Researcher: The target is an AraC family transcriptional regulator from Eubacteriales: MAYMSPTYFSKKFKKVTGFGFNEYLNNVRIKMATNMLVETQYSVTEIARFCGYKDSNYFGDVFKKIMGVSPSKYRKANYTF

The starting nanobody, numbered sequentially like the target, is: QVQLVESGGGLVQAGGSLRLSCAASGFEFSISLMAWYRQAPGKQRELVAAINSGDRPLYADFVKGRFTISRGNAKNTVYLQMNSLSVEDTAVYYCATYLLLPSGRVERYWGQGTQVTVSS

Predicted starting complex, target first:
């Protein structure tokens, strides 16, 4: 039986990638979000939902933790040319 | 090694359709964020569509319901179905993904691109 418990999956994922699963996912999602903020006119809320965040306040917290500024401030400082 | 290989481009008359494919390898496709970008001559590369690991799509406003992004997890492939094409859709279409490197940096990876040319 090729069954993998949640605990075993998490350990294997970290061993293979060097990161916890949620940490990996959040980093990739936030990078995508940074690009969408400067490349599109979608709202912060729409971008959050696309990136897989159901709660835009949580998205804002994760974004700020990783990027050092809020999504709105990031967009304002980096709006495209 | 990360590889993204686009195919399905070509010459098509206005009003026609094309289906682009992007075969992916060298990373965990099932958790990936996949996107299609395009670049017309003299213009900046722009997002066309993206699809997250949960199969939720997002489209640029100019798509206006004409294109559909999808993913085939069994084949590690992302698709772009393009209908009602116009000359303004003429561009090189690029597949893209995002990976977290061992360094802790997230990098965006590009395929080689596939040419789509729409004639009037």
């Amino acid at each position: 039986m090729a069954y993998m418990s949640p605990t075993y999956f998490s350990k294997k994922f970290k061993k293979v990638t060097g990161f916890g699963f949620n940490e990996y996912l959040n980093n990739v999602r936030i990078k995508m979000a940074t690009n969408m903020l400067v490349e599109t006119q979608y709202s912060v809320t729409e971008i959050a939902r696309f990136c897989g965040y159901k709660d835009s306040n949580y998205f804002g917290d994760v974004f700020k933790k990783i990027m050092g500024v809020s999504p709105s401030k990031y967009r304002k400082a980096n709006y495209t040319f | 090694q990360v590889q993204l290989v686009e195919s399905g481009g070509g010459l098509v008359q206005a009003g026609g359709s094309l289906r682009l494919s992007c075969a992916a390898s060298g990373f965990e496709f099932s958790i990936s964020l996949m996107a299609w970008y395009r670049q017309a001559p003299g213009k900046q590369r722009e997002l066309v569509a993206a699809i997250n690991s949960g199969d939720r799509p997002l489209y640029a406003d100019f798509v206006k319901g004409r294109f559909t992004i999808s993913r085939g997890n069994a084949k590690n492939t992302v698709y772009l179905q393009m209908n009602s094409l116009s000359v303004e859709d003429t561009a090189v279409y690029y597949c893209a993904t995002y990976l977290l490197l061992p360094s802790g940096r997230v990098e965006r990876y590009w395929g080689q691109g596939t040419q789509v040319t729409v004639s009037s």

Modeller: Every structure and every change in binding described here is a prediction, not a measurement.

Researcher: The first round is V106M, in the binder's CDR3 loop. How does it fare?

Modeller: It ranks worse than the start, which remains the incumbent, the best design so far. A short, branched side chain becomes long and flexible, but neither version has a reliable placement on the target, so contacts cannot explain the result.

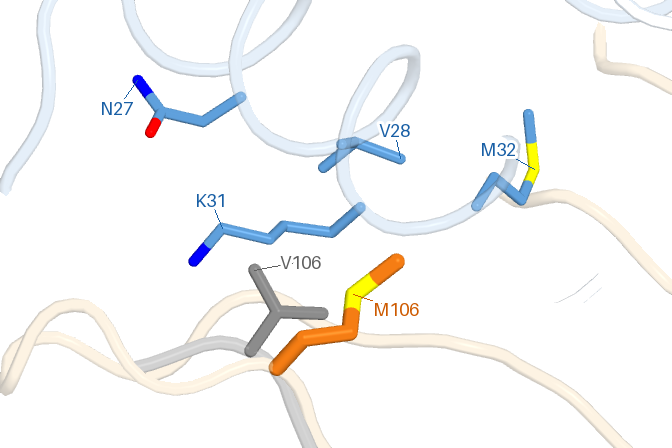
Binder mutation V106M, with the old side chain in gray, the new one in orange and target residues N27, V28, K31 and M32 in blue. Only one of the repeated predictions is pictured each time, with dashes for its possible hydrogen bonds; only those that persist from model to model count as bonds in the text.

Researcher: What about R108Q, also in CDR3?

Modeller: The modelled interaction gets weaker, and R108 stays. Glutamine is still polar but lacks arginine's positive charge. That charge may matter, though with the complex still uncertain, this round identifies no partner for it.

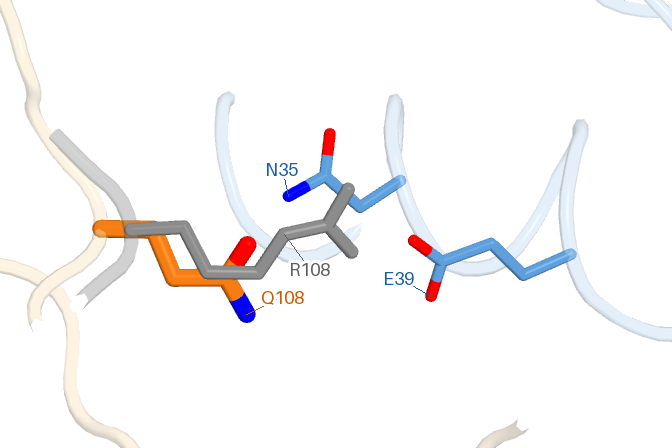
Binder mutation R108Q beside target residues N35 and E39.

Researcher: And L100M, in the same loop?

Modeller: It ranks better and becomes the incumbent. The binder now adopts a credible position, with M100 resting against the target's F19, Y24 and N27 and making a backbone hydrogen bond to Y24. Unbranched, flexible methionine may follow this partly aromatic surface better than leucine does, although there are no trustworthy leucine contacts to compare.

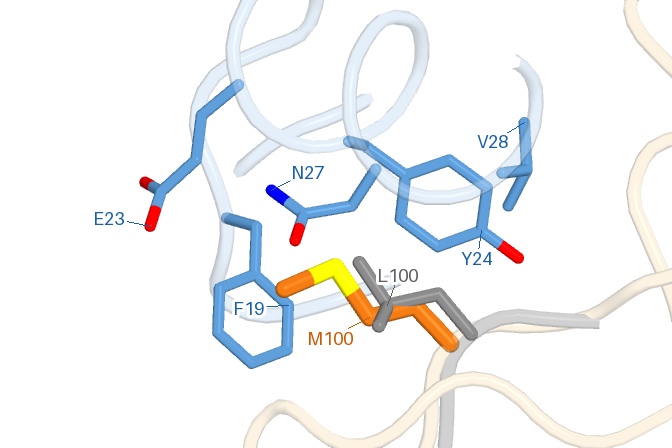
Binder mutation L100M among target residues F19, E23, Y24, N27 and V28.

Researcher: With M100 carried forward, what does E28I in CDR1 do?

Modeller: The ranking is about the same, so E28 is retained. The glutamate has no consistent contact with the target, whereas isoleucine meets the target's F13. A hydrophobic side chain beside an aromatic ring is reasonable chemistry, but here the added contact brings no clear predicted benefit.

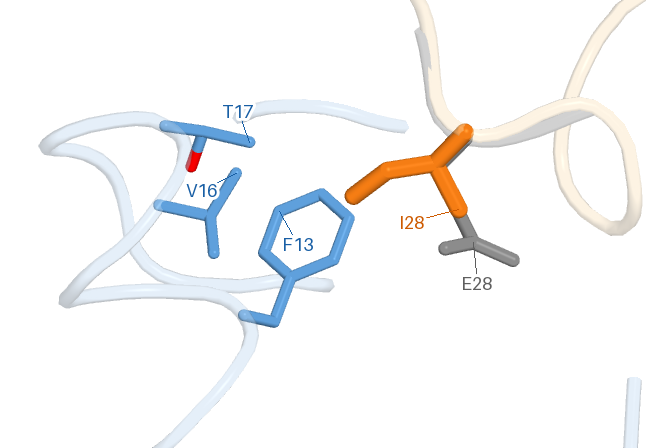
Binder mutation E28I with target residues F13, V16 and T17.

Researcher: Back in CDR3, how does M100Y compare?

Modeller: It ranks worse, and methionine stays. Where M100 lies against the target's F19, Y24 and N27, the tyrosine variant has no dependable binding arrangement. A rigid ring may fit poorly there, but no particular clash can be named.

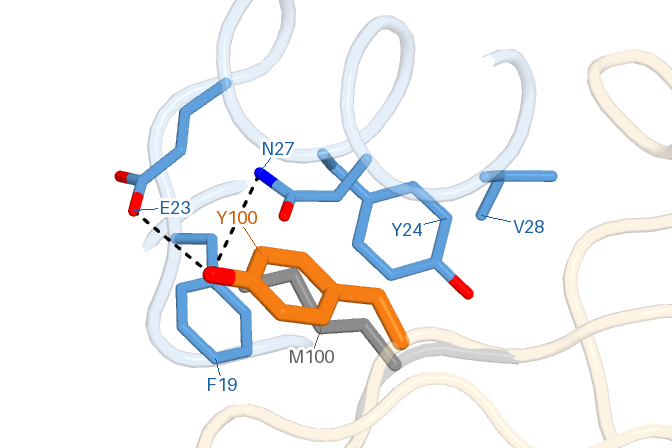
Binder mutation M100Y among target residues F19, E23, Y24, N27 and V28.

Researcher: What happens with L33P in CDR1?

Modeller: The modelled interaction gets stronger, and P33 joins M100 in the incumbent. Leucine touches the target's V28, R29 and M32; proline keeps V28 and M32 and gives up R29. Its compact ring may suit that hydrophobic patch, or its restricted backbone may steady the loop. Either way, a design can improve while a residue touches less of the target.

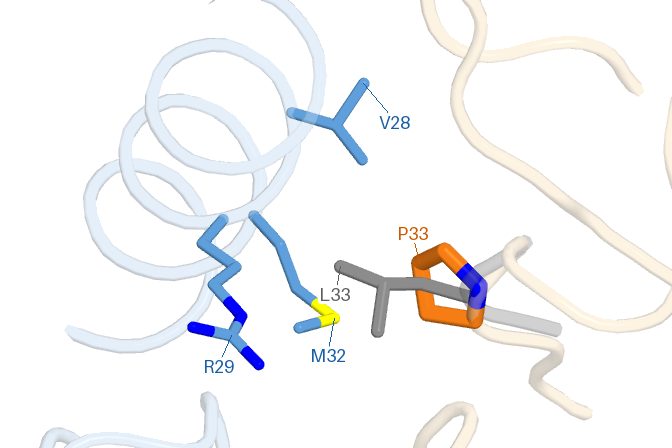
Binder mutation L33P beside target residues V28, R29 and M32.

Researcher: How does L101N in CDR3 rank?

Modeller: About level with the incumbent, which keeps L101. Leucine and asparagine both merely graze the target's F19. With so little contact, the switch from hydrophobic to polar probably has little to disturb.

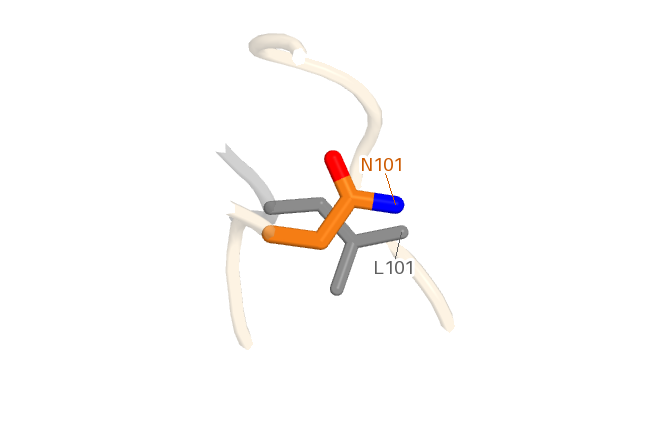
Binder mutation L101N, with no target residue close enough to be drawn.

Researcher: What does the round with R108E in CDR3 show?

Modeller: The design ranks far worse, so arginine is kept. In the incumbent, R108 forms a salt bridge with the target's E39. Glutamate loses that bridge and only brushes the target's N35, while the binder's R56 also loses contact with the target's F50. Reversing the charge probably turns attraction to E39 into repulsion, consistent with the milder setback from neutral glutamine earlier.

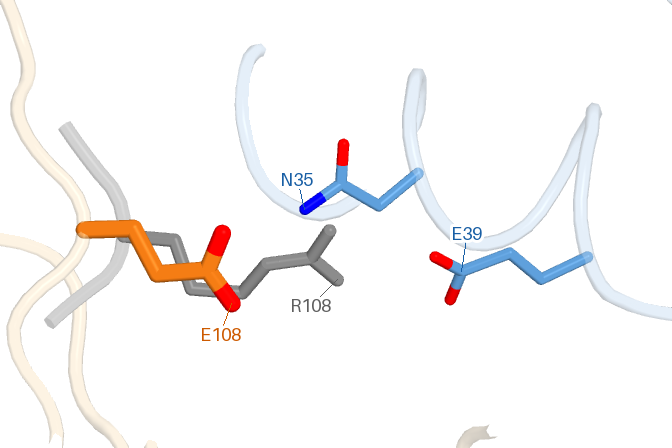
Binder mutation R108E beside target residues N35 and E39.

Researcher: And M100F, again in CDR3?

Modeller: That weakens the modelled interaction, and M100 remains. Phenylalanine still meets the target's F19, Y24 and N27 and reaches E23 as well, but the backbone hydrogen bond to Y24 is gone. Making room for the ring may shift the backbone. Since tyrosine also ranks worse, shape looks a likelier problem than tyrosine's hydroxyl.

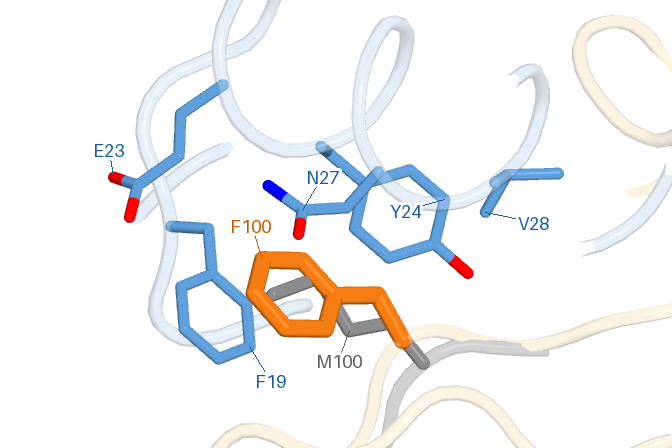
Binder mutation M100F among target residues F19, E23, Y24, N27 and V28.

Researcher: Moving to CDR2, what comes of L58Y?

Modeller: There is no real change in rank, and L58 stays. Leucine sits against the target's Y42 and F50, and tyrosine extends that reach to M36 and T40. However, the neighbouring binder residue Y59 loses its backbone hydrogen bond to the target's Y42. The gain and the loss may roughly cancel.

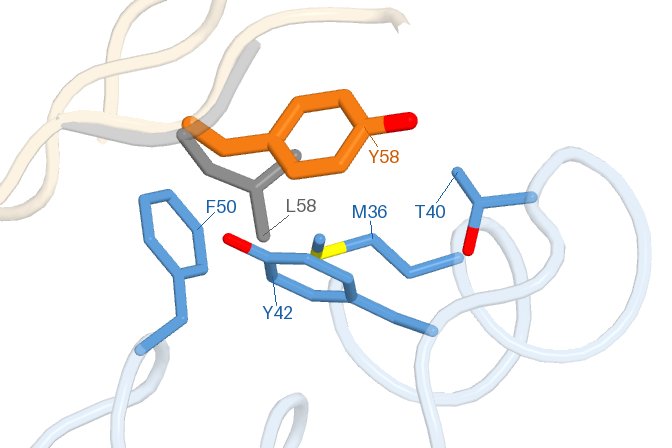
Binder mutation L58Y with target residues M36, T40, Y42 and F50.

Researcher: How does M100W in CDR3 do?

Modeller: It ranks far worse and is dropped. Methionine's contacts with the target's F19, Y24 and N27 give way to a complex too uncertain to interpret. Tryptophan is the bulkiest aromatic and fares worst of those tried here, which suggests that this site prefers a slender, adaptable side chain.

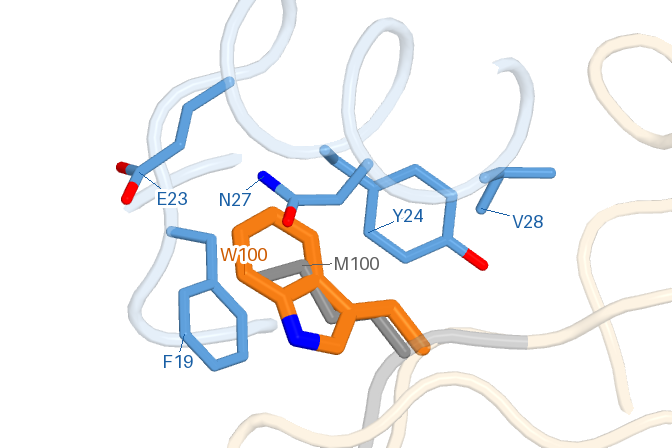
Binder mutation M100W among target residues F19, E23, Y24, N27 and V28.

Researcher: What about P57T in CDR2?

Modeller: This variant ranks better, so the incumbent now carries T57 with P33 and M100. Both proline and threonine make only glancing contact with the target's F50. The difference appears next door, where the binder's R56 gains a hydrogen bond to the backbone of the target's R49. Removing proline may free the loop to position that arginine.

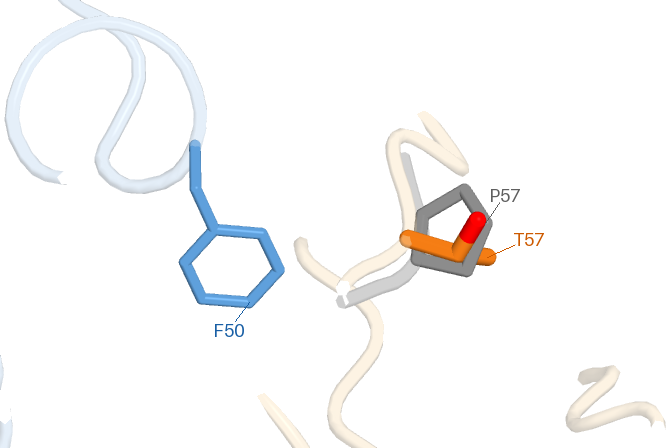
Binder mutation P57T beside target residue F50.

Researcher: What is the effect of Y98F in CDR3?

Modeller: The modelled interaction gets much weaker, and Y98 is retained. Either ring lies against the target's K31, M32 and N35, but phenylalanine lacks the hydroxyl and loses the hydrogen bond to N35. A new contact between the binder's L58 and the target's M36 does not make up for it. With the ring's partners unchanged, the missing hydrogen bond is the likely cause.

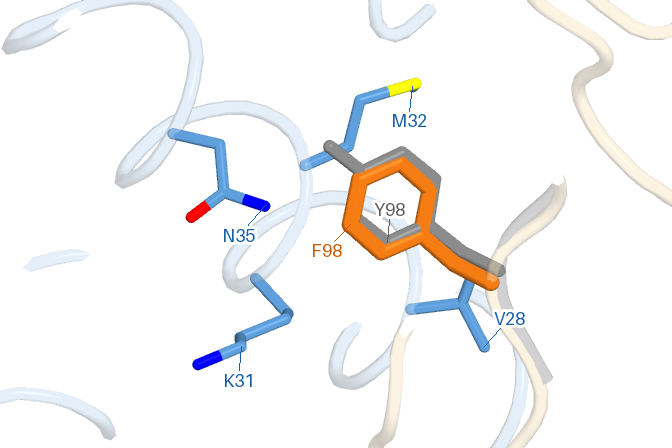
Binder mutation Y98F with target residues V28, K31, M32 and N35.

Researcher: L101N comes up again in CDR3, now with T57 present. Where does it land?

Modeller: Once more it ranks about the same and is not carried forward. Either residue only skims the target's F19. The binder's L58 picks up contact with the target's M36, without any evident advantage.

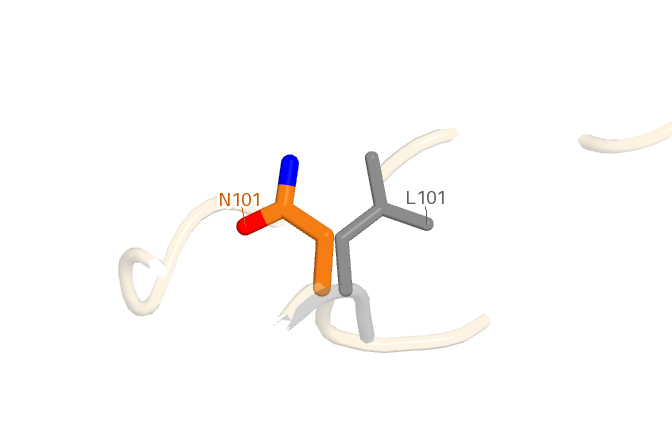
Binder mutation L101N, with no target residue near enough to appear.

Researcher: And P33F in CDR1?

Modeller: It ranks worse, leaving proline in place. Phenylalanine keeps contact with the target's M32 but trades V28 for F50. Elsewhere, the binder's L58 gains the target's M36, while the binder's R56 loses its hydrogen bond to the target's R49 backbone. The large ring may displace nearby CDR2, and proline's lead over both leucine and phenylalanine suggests that compactness helps here.

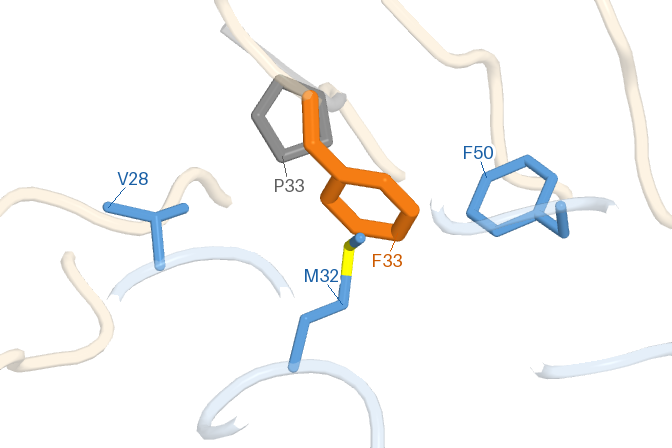
Binder mutation P33F beside target residues V28, M32 and F50.

Researcher: How does L101K in CDR3 compare?

Modeller: The modelled interaction is essentially unchanged, so L101 stays. Lysine, like leucine, hardly reaches the target's F19. Hydrophobic, neutral polar and positive side chains all rank alike, as would be expected at the rim of an interface.

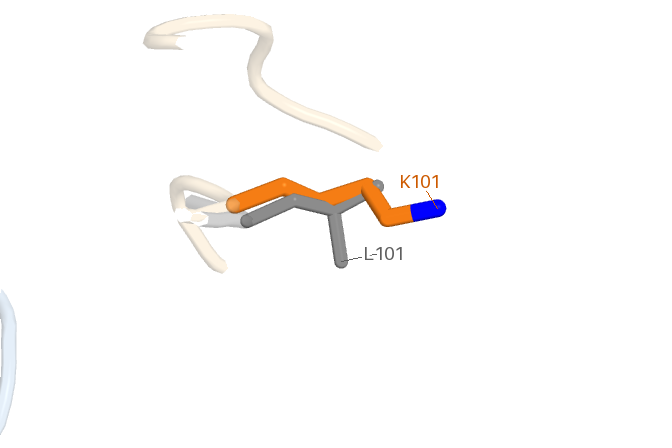
Binder mutation L101K, with no target residue close enough to be shown.

Researcher: What does L58I in CDR2 give?

Modeller: Roughly a tie with the incumbent, which keeps leucine. Isoleucine preserves the contacts with the target's Y42 and F50 and adds M36. As with tyrosine, the wider reach does not lift the rank, so covering the target's aromatic rings may be what matters at this position.

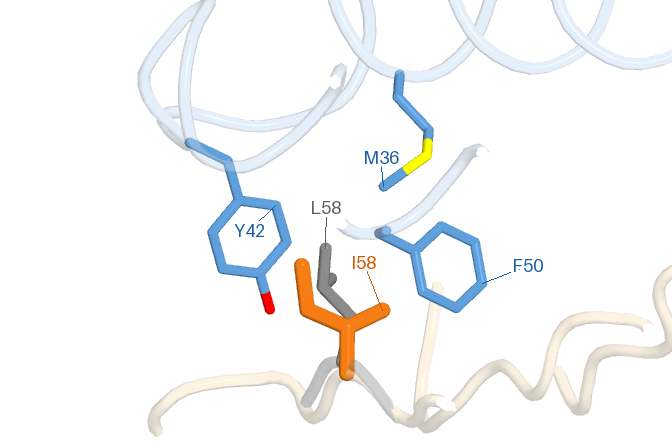
Binder mutation L58I with target residues M36, Y42 and F50.

Researcher: And S103F in CDR3?

Modeller: It ranks far worse, and serine stays. Both side chains have only marginal contact with the target's F19, which explains little. Along the loop, though, the binder's M100 gains contact with the target's E23 and loses its backbone hydrogen bond to Y24, the same exchange seen with M100F. A bulky residue at binder position 103 may reshape CDR3 and unsettle that bond indirectly.

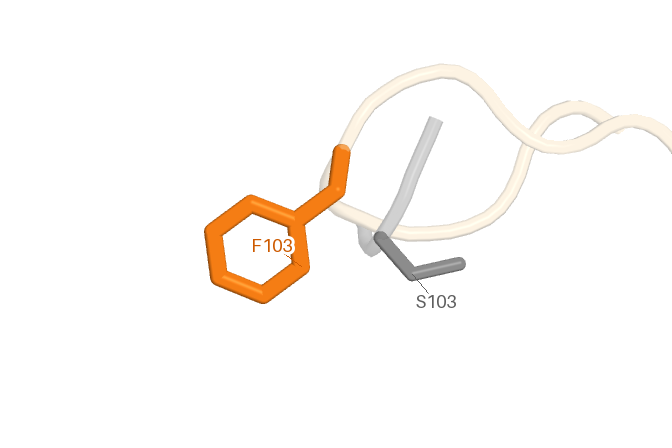
Binder mutation S103F, with no target residue near enough to be drawn.

Researcher: Which design ranks best overall?

Modeller: The one combining L33P, P57T and L100M. It ranks far better than the start, and its interface is predicted with moderate confidence. Its sequence is: QVQLVESGGGLVQAGGSLRLSCAASGFEFSISPMAWYRQAPGKQRELVAAINSGDRTLYADFVKGRFTISRGNAKNTVYLQMNSLSVEDTAVYYCATYLMLPSGRVERYWGQGTQVTVSS

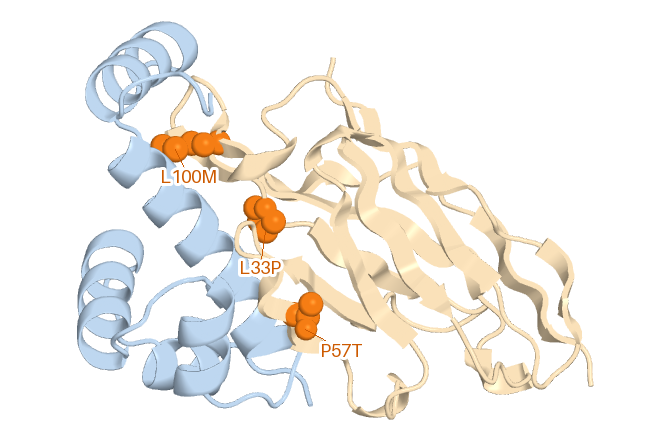
The whole final complex, with the target in pale blue, the binder in pale orange and the side chains that differ from the start as orange spheres.

Researcher: What does this target want from a binder?

Modeller: The predictions favor a CDR3 that combines close packing on the target's helical surface with well-placed polar bonds. That means flexible methionine at binder position 100 against the target's F19, Y24 and N27, with the backbone hydrogen bond intact. It also means tyrosine at 98 to hydrogen-bond with the target's N35, and positively charged arginine at 108 to pair with the target's E39. The binder's V106, preferred over methionine, lies against the target's N27, V28 and K31.

In CDR1, they favor compact proline at 33 on the target's V28 and M32. In CDR2, threonine is preferred to proline at 57, apparently helping R56 reach the target's R49 backbone despite the like charges of the two arginines. Leucine, isoleucine or tyrosine at 58 can cover the target's Y42 and F50. Other modelled contacts go untested by mutation, including binder I31 with target F13 and F21, binder A50 and N52 with target F50, and the binder's framework residues Y37 and L47 with target E39 and T40, respectively.

On the binder, the predictions argue against aromatic rings at 100, phenylalanine at 33 or 103, removing the hydroxyl at 98, and neutralizing or reversing the charge at 108. Position 101 is tolerant, and extra contact from 28 or 58 earns nothing clear. Overall, they favor preserving the hydrogen bonds and the salt bridge over adding bulk to touch more of the target.